The starting design is a nanobody set against a bacterial SnoaL-like domain protein.

The target's sequence is MSDTSGQTVNRFLNALHAKDVPAALEQVSENAQITVFPMQIRKGPKLVIDTLLTDIVRAFPDVLITVRNVISVGNVAVAEFKLEGTQSADFLGAINQEKHLDLDTAWRFTVEAGAITGIDAYWCQNQLYRRLAIKRQDHVTIV

The nanobody begins as EVQLVESGGGLVQAGGSLRLSCVASGITLGDSFQAWYRQPPGNERDWVATIQGPTIEYADSVKGRFTVSRDNAKNTLYLQMNSLEPEDTATYYCWDFRNNIWGQGTLVTVSS

Predicted structure:
Amino acid sequence: MSDTSGQTVNRFLNALHAKDVPAALEQVSENAQITVFPMQIRKGPKLVIDTLLTDIVRAFPDVLITVRNVISVGNVAVAEFKLEGTQSADFLGAINQEKHLDLDTAWRFTVEAGAITGIDAYWCQNQLYRRLAIKRQDHVTIV
Amino acid sequence: EVQLVESGGGLVQAGGSLRLSCVASGITLGDSFQAWYRQPPGNERDWVATIQGPTIEYADSVKGRFTVSRDNAKNTLYLQMNSLEPEDTATYYCWDFRNNIWGQGTLVTVSS
């Protein structure tokens, strides 16, 4: 069965919503290239997304994914979604202060032969730091 | 204070070798996820290698020439670079995923 890029991305997001990181990673090719612009990670290996998803679920065990939109054209899909949860462990350099996160994000997926071969993740680092109460925001992260 | 400090860069002729070090302070590298990246002059920062536990992966352009290792007793990540080529010229950075921090970089220049 030939899935649309949107169908593949929906399976990925549904797995993440269920906190089933292995199931989400099943949608991702072993040769995928992963870019996370707020972290200044470009064209990294699949291990980047593996670790990011694992850390999201670890740091926010009550994480809620609210999908706002999935736009697909050919082999590309963009998912706009919100991540919410209460921080329970340090996350991406933000010390755990048990704050509530609500983070708007957009991830661009490239899908080939029914598998994700690329992820480009975008979010506002200032939103992340403000929600997690990082006191000194002297630097703007450049992606 | 949490920081990563790279060292060991310098000028080397093509075919030569260098060993880069990345000393962590304020965090423990342990068996977690770290990486080496490089930024060629006028270009974007490119992935070189990752290490997580026993798993090490290399970019195709450096495979067979570069070796990553980690000494937890010294809280230090290493990059051994052999058979250097002019296209390896770049500022080399280490990065820690968990804390999302980068070192300041160390410049490697490979002359022809």

Residues are numbered sequentially along each chain, not by an antibody scheme. Every structure and binding effect described here is computed, not measured.

The binder's CDR1 and CDR2 lie against a target helix bearing L47, V48 and T51. Its CDR3 reaches the target's M39, I41, D55 and the loop at L92 and G93, while framework residues cover the stretch from M39 to P45. Each mutant is made from, and compared with, the best design so far, called the working design.

The binder's F33 rests on the target's L47, V48 and T51, and its N99 grazes L92 and G93. Do F33Y and N99K together improve predicted affinity?

No, predicted affinity drops sharply, and no reliable pose emerges. Tyrosine's hydroxyl may suit this largely nonpolar patch poorly, though the added lysine could also be responsible.

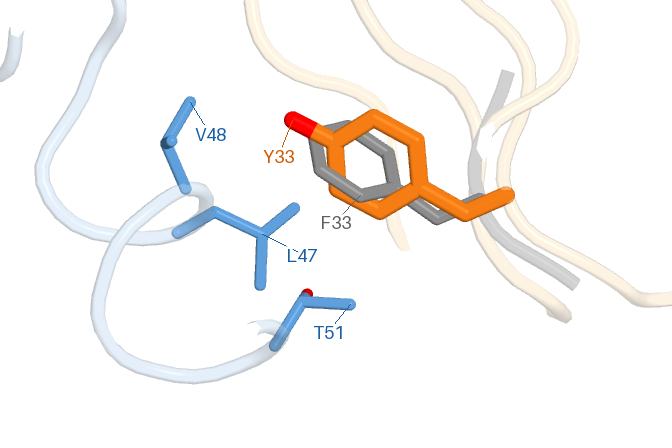
F33Y beside the target's L47, V48 and T51, with the old side chain gray, the new one orange and target residues blue. Only one of the repeated predictions is pictured each time, with dashes for its possible hydrogen bonds; the text goes by what most predictions agree on, which may be fewer bonds.

Besides F33 on the helix, the binder has E57 brushing the target's P45 and N100 against M39 and L92. How do F33S, E57D and N100Y change computed affinity?

They probably lower it greatly, and the complex cannot be placed with confidence. Serine gives up a broad nonpolar surface and tyrosine may crowd position 100, but their effects cannot be separated.

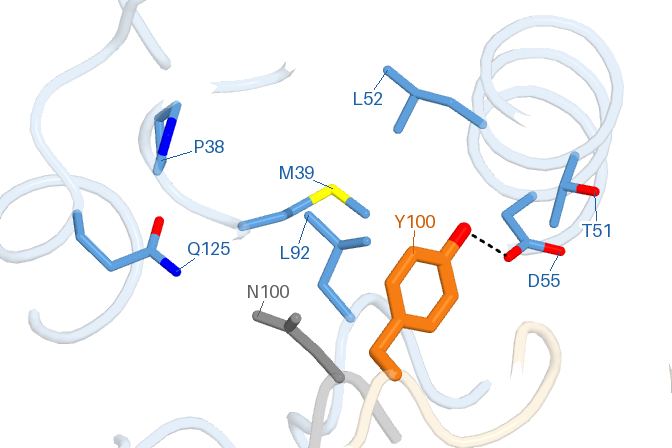
N100Y amid the target's M39, L92 and Q125.

The binder's F33 covers the target helix, while E57 and N99 make only glancing contact. Would a mutant with F33W, E57A and N99F be predicted to bind weaker or stronger?

Much weaker, most likely, again without a dependable pose. Tryptophan may be too bulky here, although the other mutations could contribute.

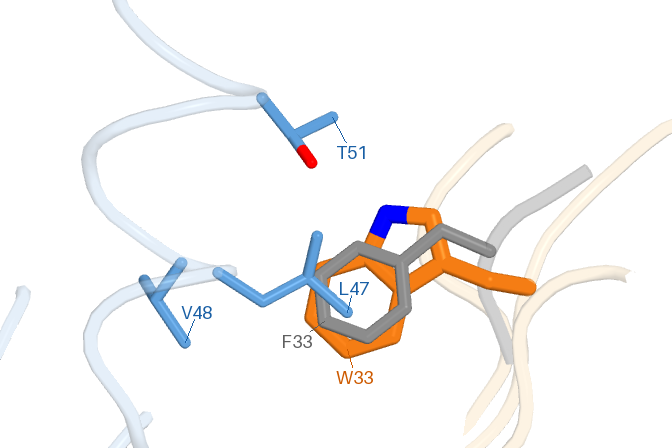
F33W next to the target's L47, V48 and T51.

The binder's N100 sits against the target's M39 and L92. Is it correct to say that N100E outperforms the working design in modelled binding?

Incorrect; it is predicted to underperform, and its pose is uncertain. This lone mutation suggests that a longer, charged side chain fits poorly between these hydrophobic neighbours.

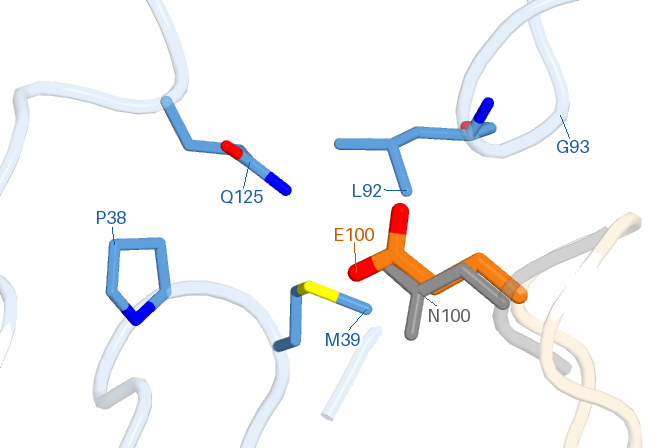
N100E near the target's M39, L92 and G93.

In the binder, F33 meets the target's L47, V48 and T51, T55 has no lasting contact, and E57 skims P45. If we swap in F33L, T55I and E57L, does the predicted hold change?

Yes, it is predicted to hold on far better, and this becomes the working design. The binder's L33 keeps the target's L47 and T51, I55 reaches L47, and L57 lies on P45 and L47, while the binder's T50 leaves P45. The aliphatic side chains plausibly form a water-excluding cluster around L47, though no single mutation can claim the gain.

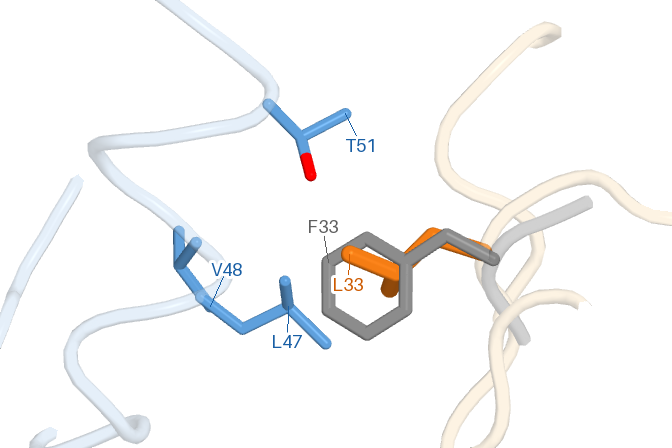
F33L against the target's L47, V48 and T51.

The binder's L33 now touches the target's L47 and T51, and N99 still grazes L92 and G93. Do L33F and N99S improve computed affinity?

No, computed affinity falls steeply. Serine makes the same faint contacts as asparagine. Phenylalanine regains the target's V48, but the binder's I55 loses L47, so the ring may disrupt the cluster.

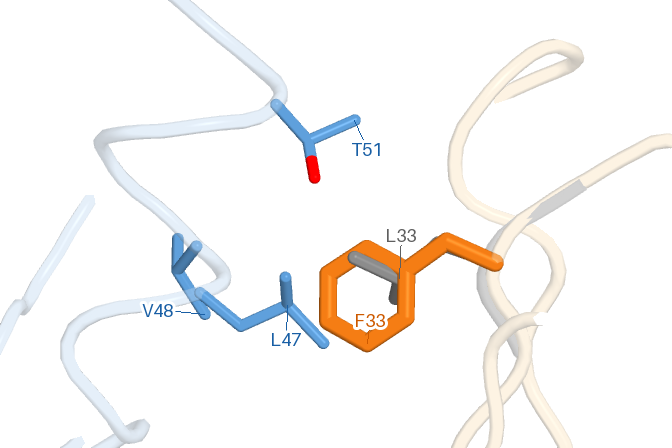
L33F alongside the target's L47, V48 and T51.

The binder's I55 leans on the target's L47, F97 nestles among M39, T51, L52, D55 and L92, and R98 makes backbone hydrogen bonds with L92 and G93. How do I55S, F97Y and R98N change predicted affinity?

They probably lower it. The binder's Y97 keeps its neighbours and adds a hydrogen bond to the target's D55, but S55 loses L47, and N98 retains only the bond to G93. The losses seem to outweigh the new bond.

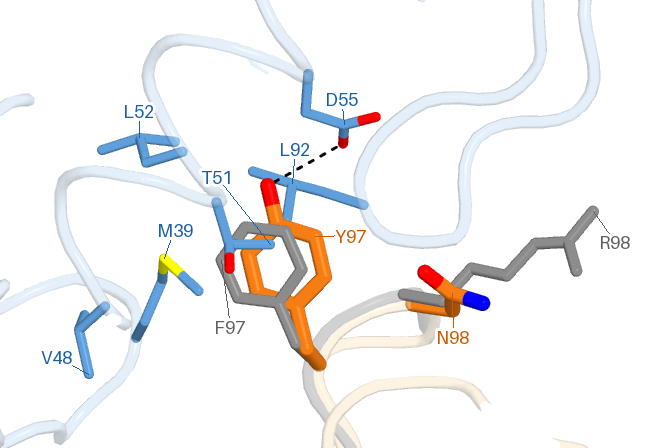
F97Y and R98N with the target's M39, T51, D55 and L92.

The binder's Q52 lies on the target's L47 and hydrogen-bonds to T51. Would the Q52K mutant be expected to bind weaker or stronger?

Stronger, the prediction says, and the mutation is carried forward. Lysine's long carbon chain can rest on a leucine while its amino group donates a hydrogen bond. Glutamine makes the same contacts, however, so they do not explain the gain.

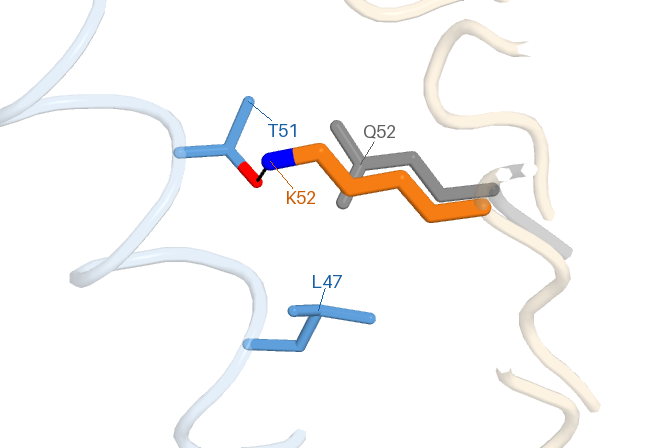
Q52K beside the target's L47 and T51.

The binder's L33 sits on the target helix, W95 on M39 and I41, and F97 between M39, the helix and L92. Does a mutant with L33H, W95G and F97H outperform the working design in predicted binding?

No; it is predicted to underperform by a wide margin and has no trustworthy pose. Histidine is more polar than the residues it replaces and glycine has no side chain, so much hydrophobic packing is presumably lost at once.

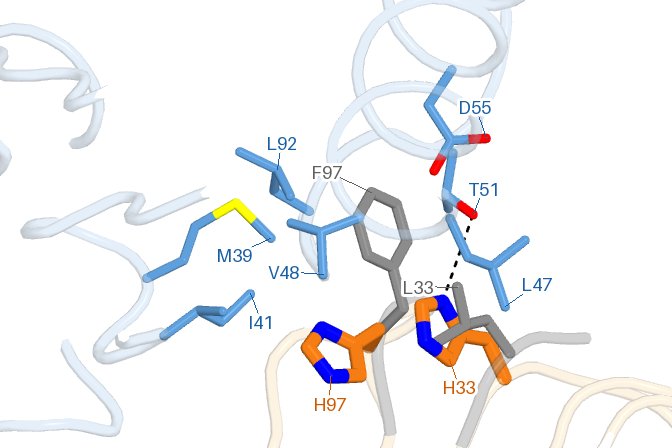
F97H and L33H among the target's M39, L47, T51 and L92.

The binder's W95 covers the target's M39 and I41, while N99 only skims L92 and G93. With W95V and N99I swapped in, is the modelled hold any different?

Yes, the modelled hold weakens. The binder's V95 scarcely reaches I41, though I99 settles on G93 and Y37 gains a hydrogen bond to R42's backbone. Its F97 trades the target's D55 and L92 for V48, and R98 loses its salt bridge to D55. Valine may be too small to keep CDR3 seated.

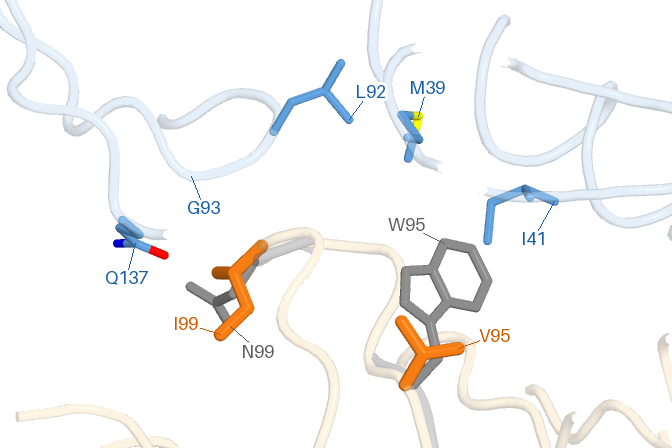
N99I and W95V near the target's M39, I41, L92 and G93.

The binder's F97 spans the target's M39, T51, L52, D55 and L92. Does F97V improve predicted affinity?

No, predicted affinity drops a long way. Valine touches only T51. Since nothing else is mutated, this is good evidence that the site needs a large side chain to bridge the helices and the L92 loop.

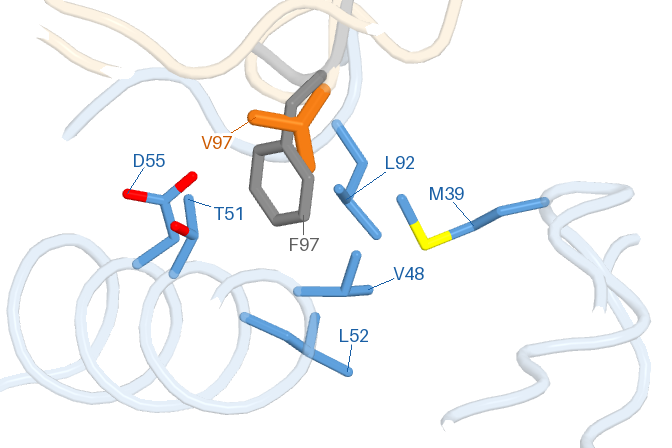
F97V surrounded by the target's M39, T51, L52, D55 and L92.

The binder's L33 touches the target's L47 and T51, I55 touches L47, and N100 meets M39 and L92. How do L33I, I55V and N100D change computed affinity?

They probably lower it substantially. The binder's I33 and D100 keep the old contacts, but V55 falls short of L47 and W102 leaves the target's I41. Lost packing and a charge among nonpolar neighbours are both plausible causes.

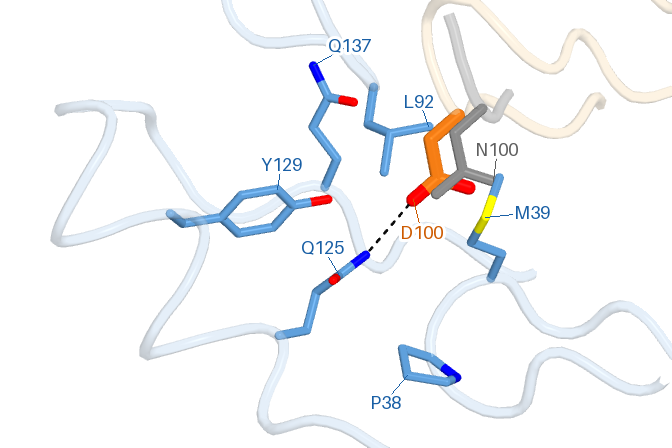
N100D close to the target's M39, L92 and Y129.

The binder's W95 lies on the target's M39 and I41. Its R98 forms a salt bridge with the target's D55, sits near the like-charged R58, and bonds through its backbone to L92 and G93. Would W95F with R98A be predicted to bind weaker or stronger?

Stronger, most likely, and both join the working design. The binder's F95 keeps I41, A98 keeps the backbone bonds, F97 gains I41 but leaves D55, and N100 gains a hydrogen bond to Y129. The salt bridge to D55 goes, as do the binder's E44 bridge to R42 and Y37 contact with I41. Relief of repulsion from R58, or repacking around the smaller ring, may more than compensate.

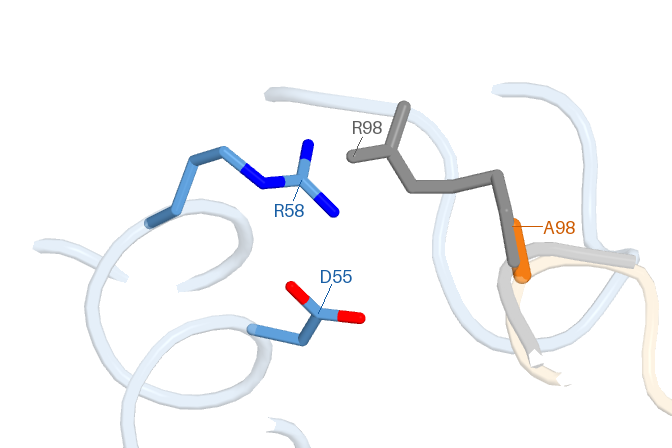
R98A facing the target's D55 and R58.

The binder's L33 rests on the target's L47 and T51, F95 on I41, and F97 on M39, I41, T51, L52 and L92. Is it correct that L33D, F95Y and F97Y together outperform the working design in computed binding?

Incorrect; the mutant is predicted to fall far behind, with no settled pose. Burying a carboxylate and hydroxyls against mostly nonpolar surface is probably costly.

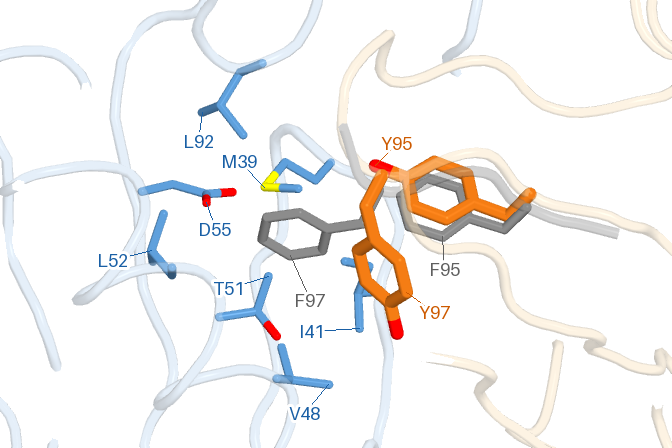
F97Y and F95Y by the target's M39, I41, T51 and L92.

The binder's L33 and I55 share the target's L47, while F97 reaches from M39 and I41 across the helix to L92. If we introduce L33V, I55D and F97Y, does the predicted hold differ?

Yes, it is predicted to lose much of its hold. The binder's V33 and D55 both miss L47, and Y97 shifts to I41, V48 and T51. Its T50 picks up L47 and F95 picks up M39, but K52's hydrogen bond to T51 and the E44 and D46 contacts with the target's R42 disappear. Dismantling the cluster around L47 may let the binder slip.

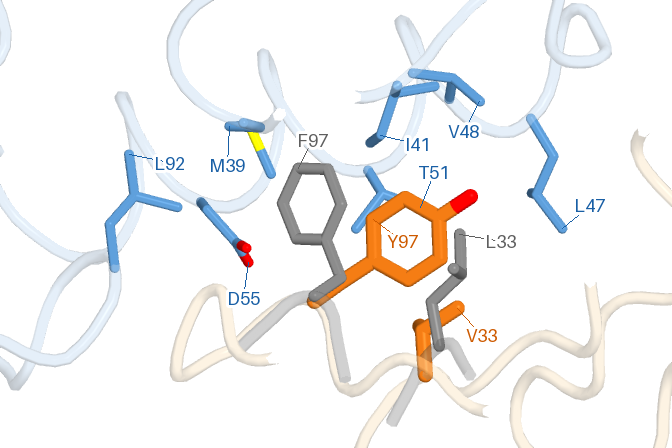
F97Y and L33V with the target's I41, L47, V48 and T51.

The binder's K52 lies on the target's L47 and bonds to T51, and N100 touches M39 and L92 and bonds to Y129. Do K52H and N100Q improve modelled affinity?

No, modelled affinity drops heavily, leaving no credible pose. Histidine is shorter than lysine and glutamine longer than asparagine, so either may misplace a hydrogen bond.

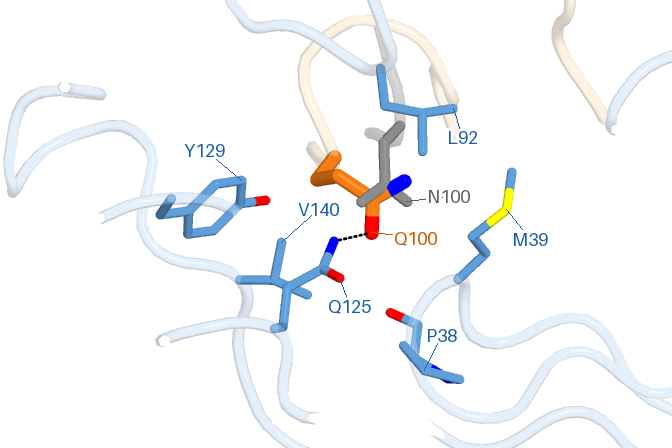
N100Q near the target's M39, L92 and Y129.

The binder's K52 contacts the target's L47 and T51, while N99 brushes L92 and G93. How do K52F and N99S change predicted affinity?

They probably lower it greatly, and the pose is unresolved. Phenylalanine cannot hydrogen-bond to T51, but N99S is never tested alone and may share the blame.

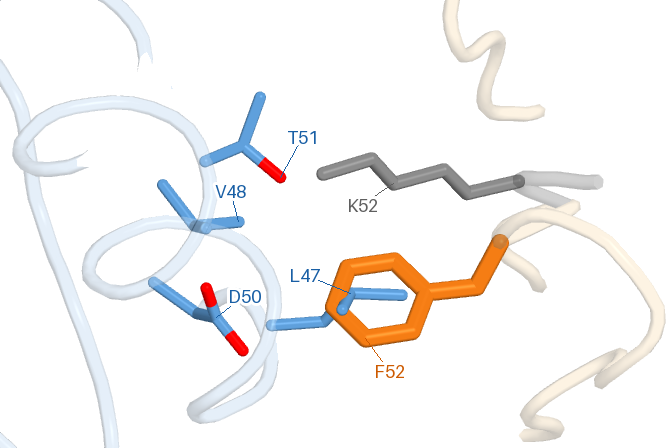
K52F, laid onto the earlier design's pose, beside the target's L47, V48, D50 and T51.

The best design overall carries F33L, Q52K, T55I, E57L, W95F and R98A. It is predicted to bind far better than the start, with a confidently modelled interface.

Its sequence is EVQLVESGGGLVQAGGSLRLSCVASGITLGDSLQAWYRQPPGNERDWVATIKGPIILYADSVKGRFTVSRDNAKNTLYLQMNSLEPEDTATYYCFDFANNIWGQGTLVTVSS

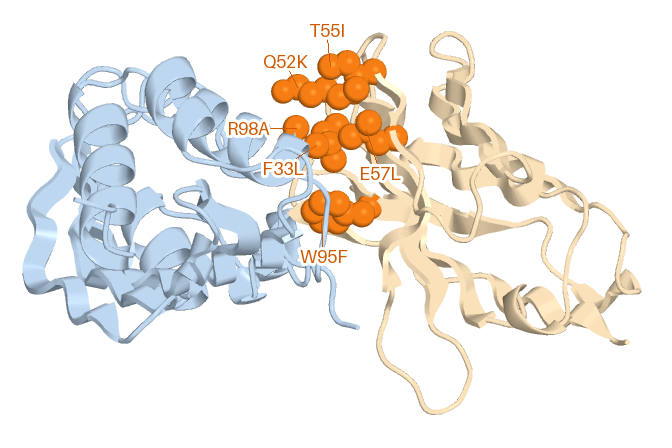
The whole final complex, with the target pale blue, the binder pale orange and side chains that differ from the start as orange spheres.

On this target, the predictions favor aliphatic packing around L47 and P45, supplied by the binder's L33, I55 and L57, with K52 alongside bonding to the target's T51. In CDR3 they favor phenylalanine at 97 to bridge the target's M39, I41, T51, L52 and L92, and phenylalanine at 95 over I41. Alanine suffices at 98, where the backbone does the bonding, and a compact, neutral asparagine at 100 reaches the target's Y129. The binder's framework residues Y37, E44, D46, W47 and W102 complete the interface along the target's M39 to P45.

The clearest things to avoid are shrinking the binder's 97 to valine and putting glutamate at 100. Rings or polar groups at 33, short side chains at 55 or 95, and rings at 52 also look unfavorable, though that evidence comes from combined mutations.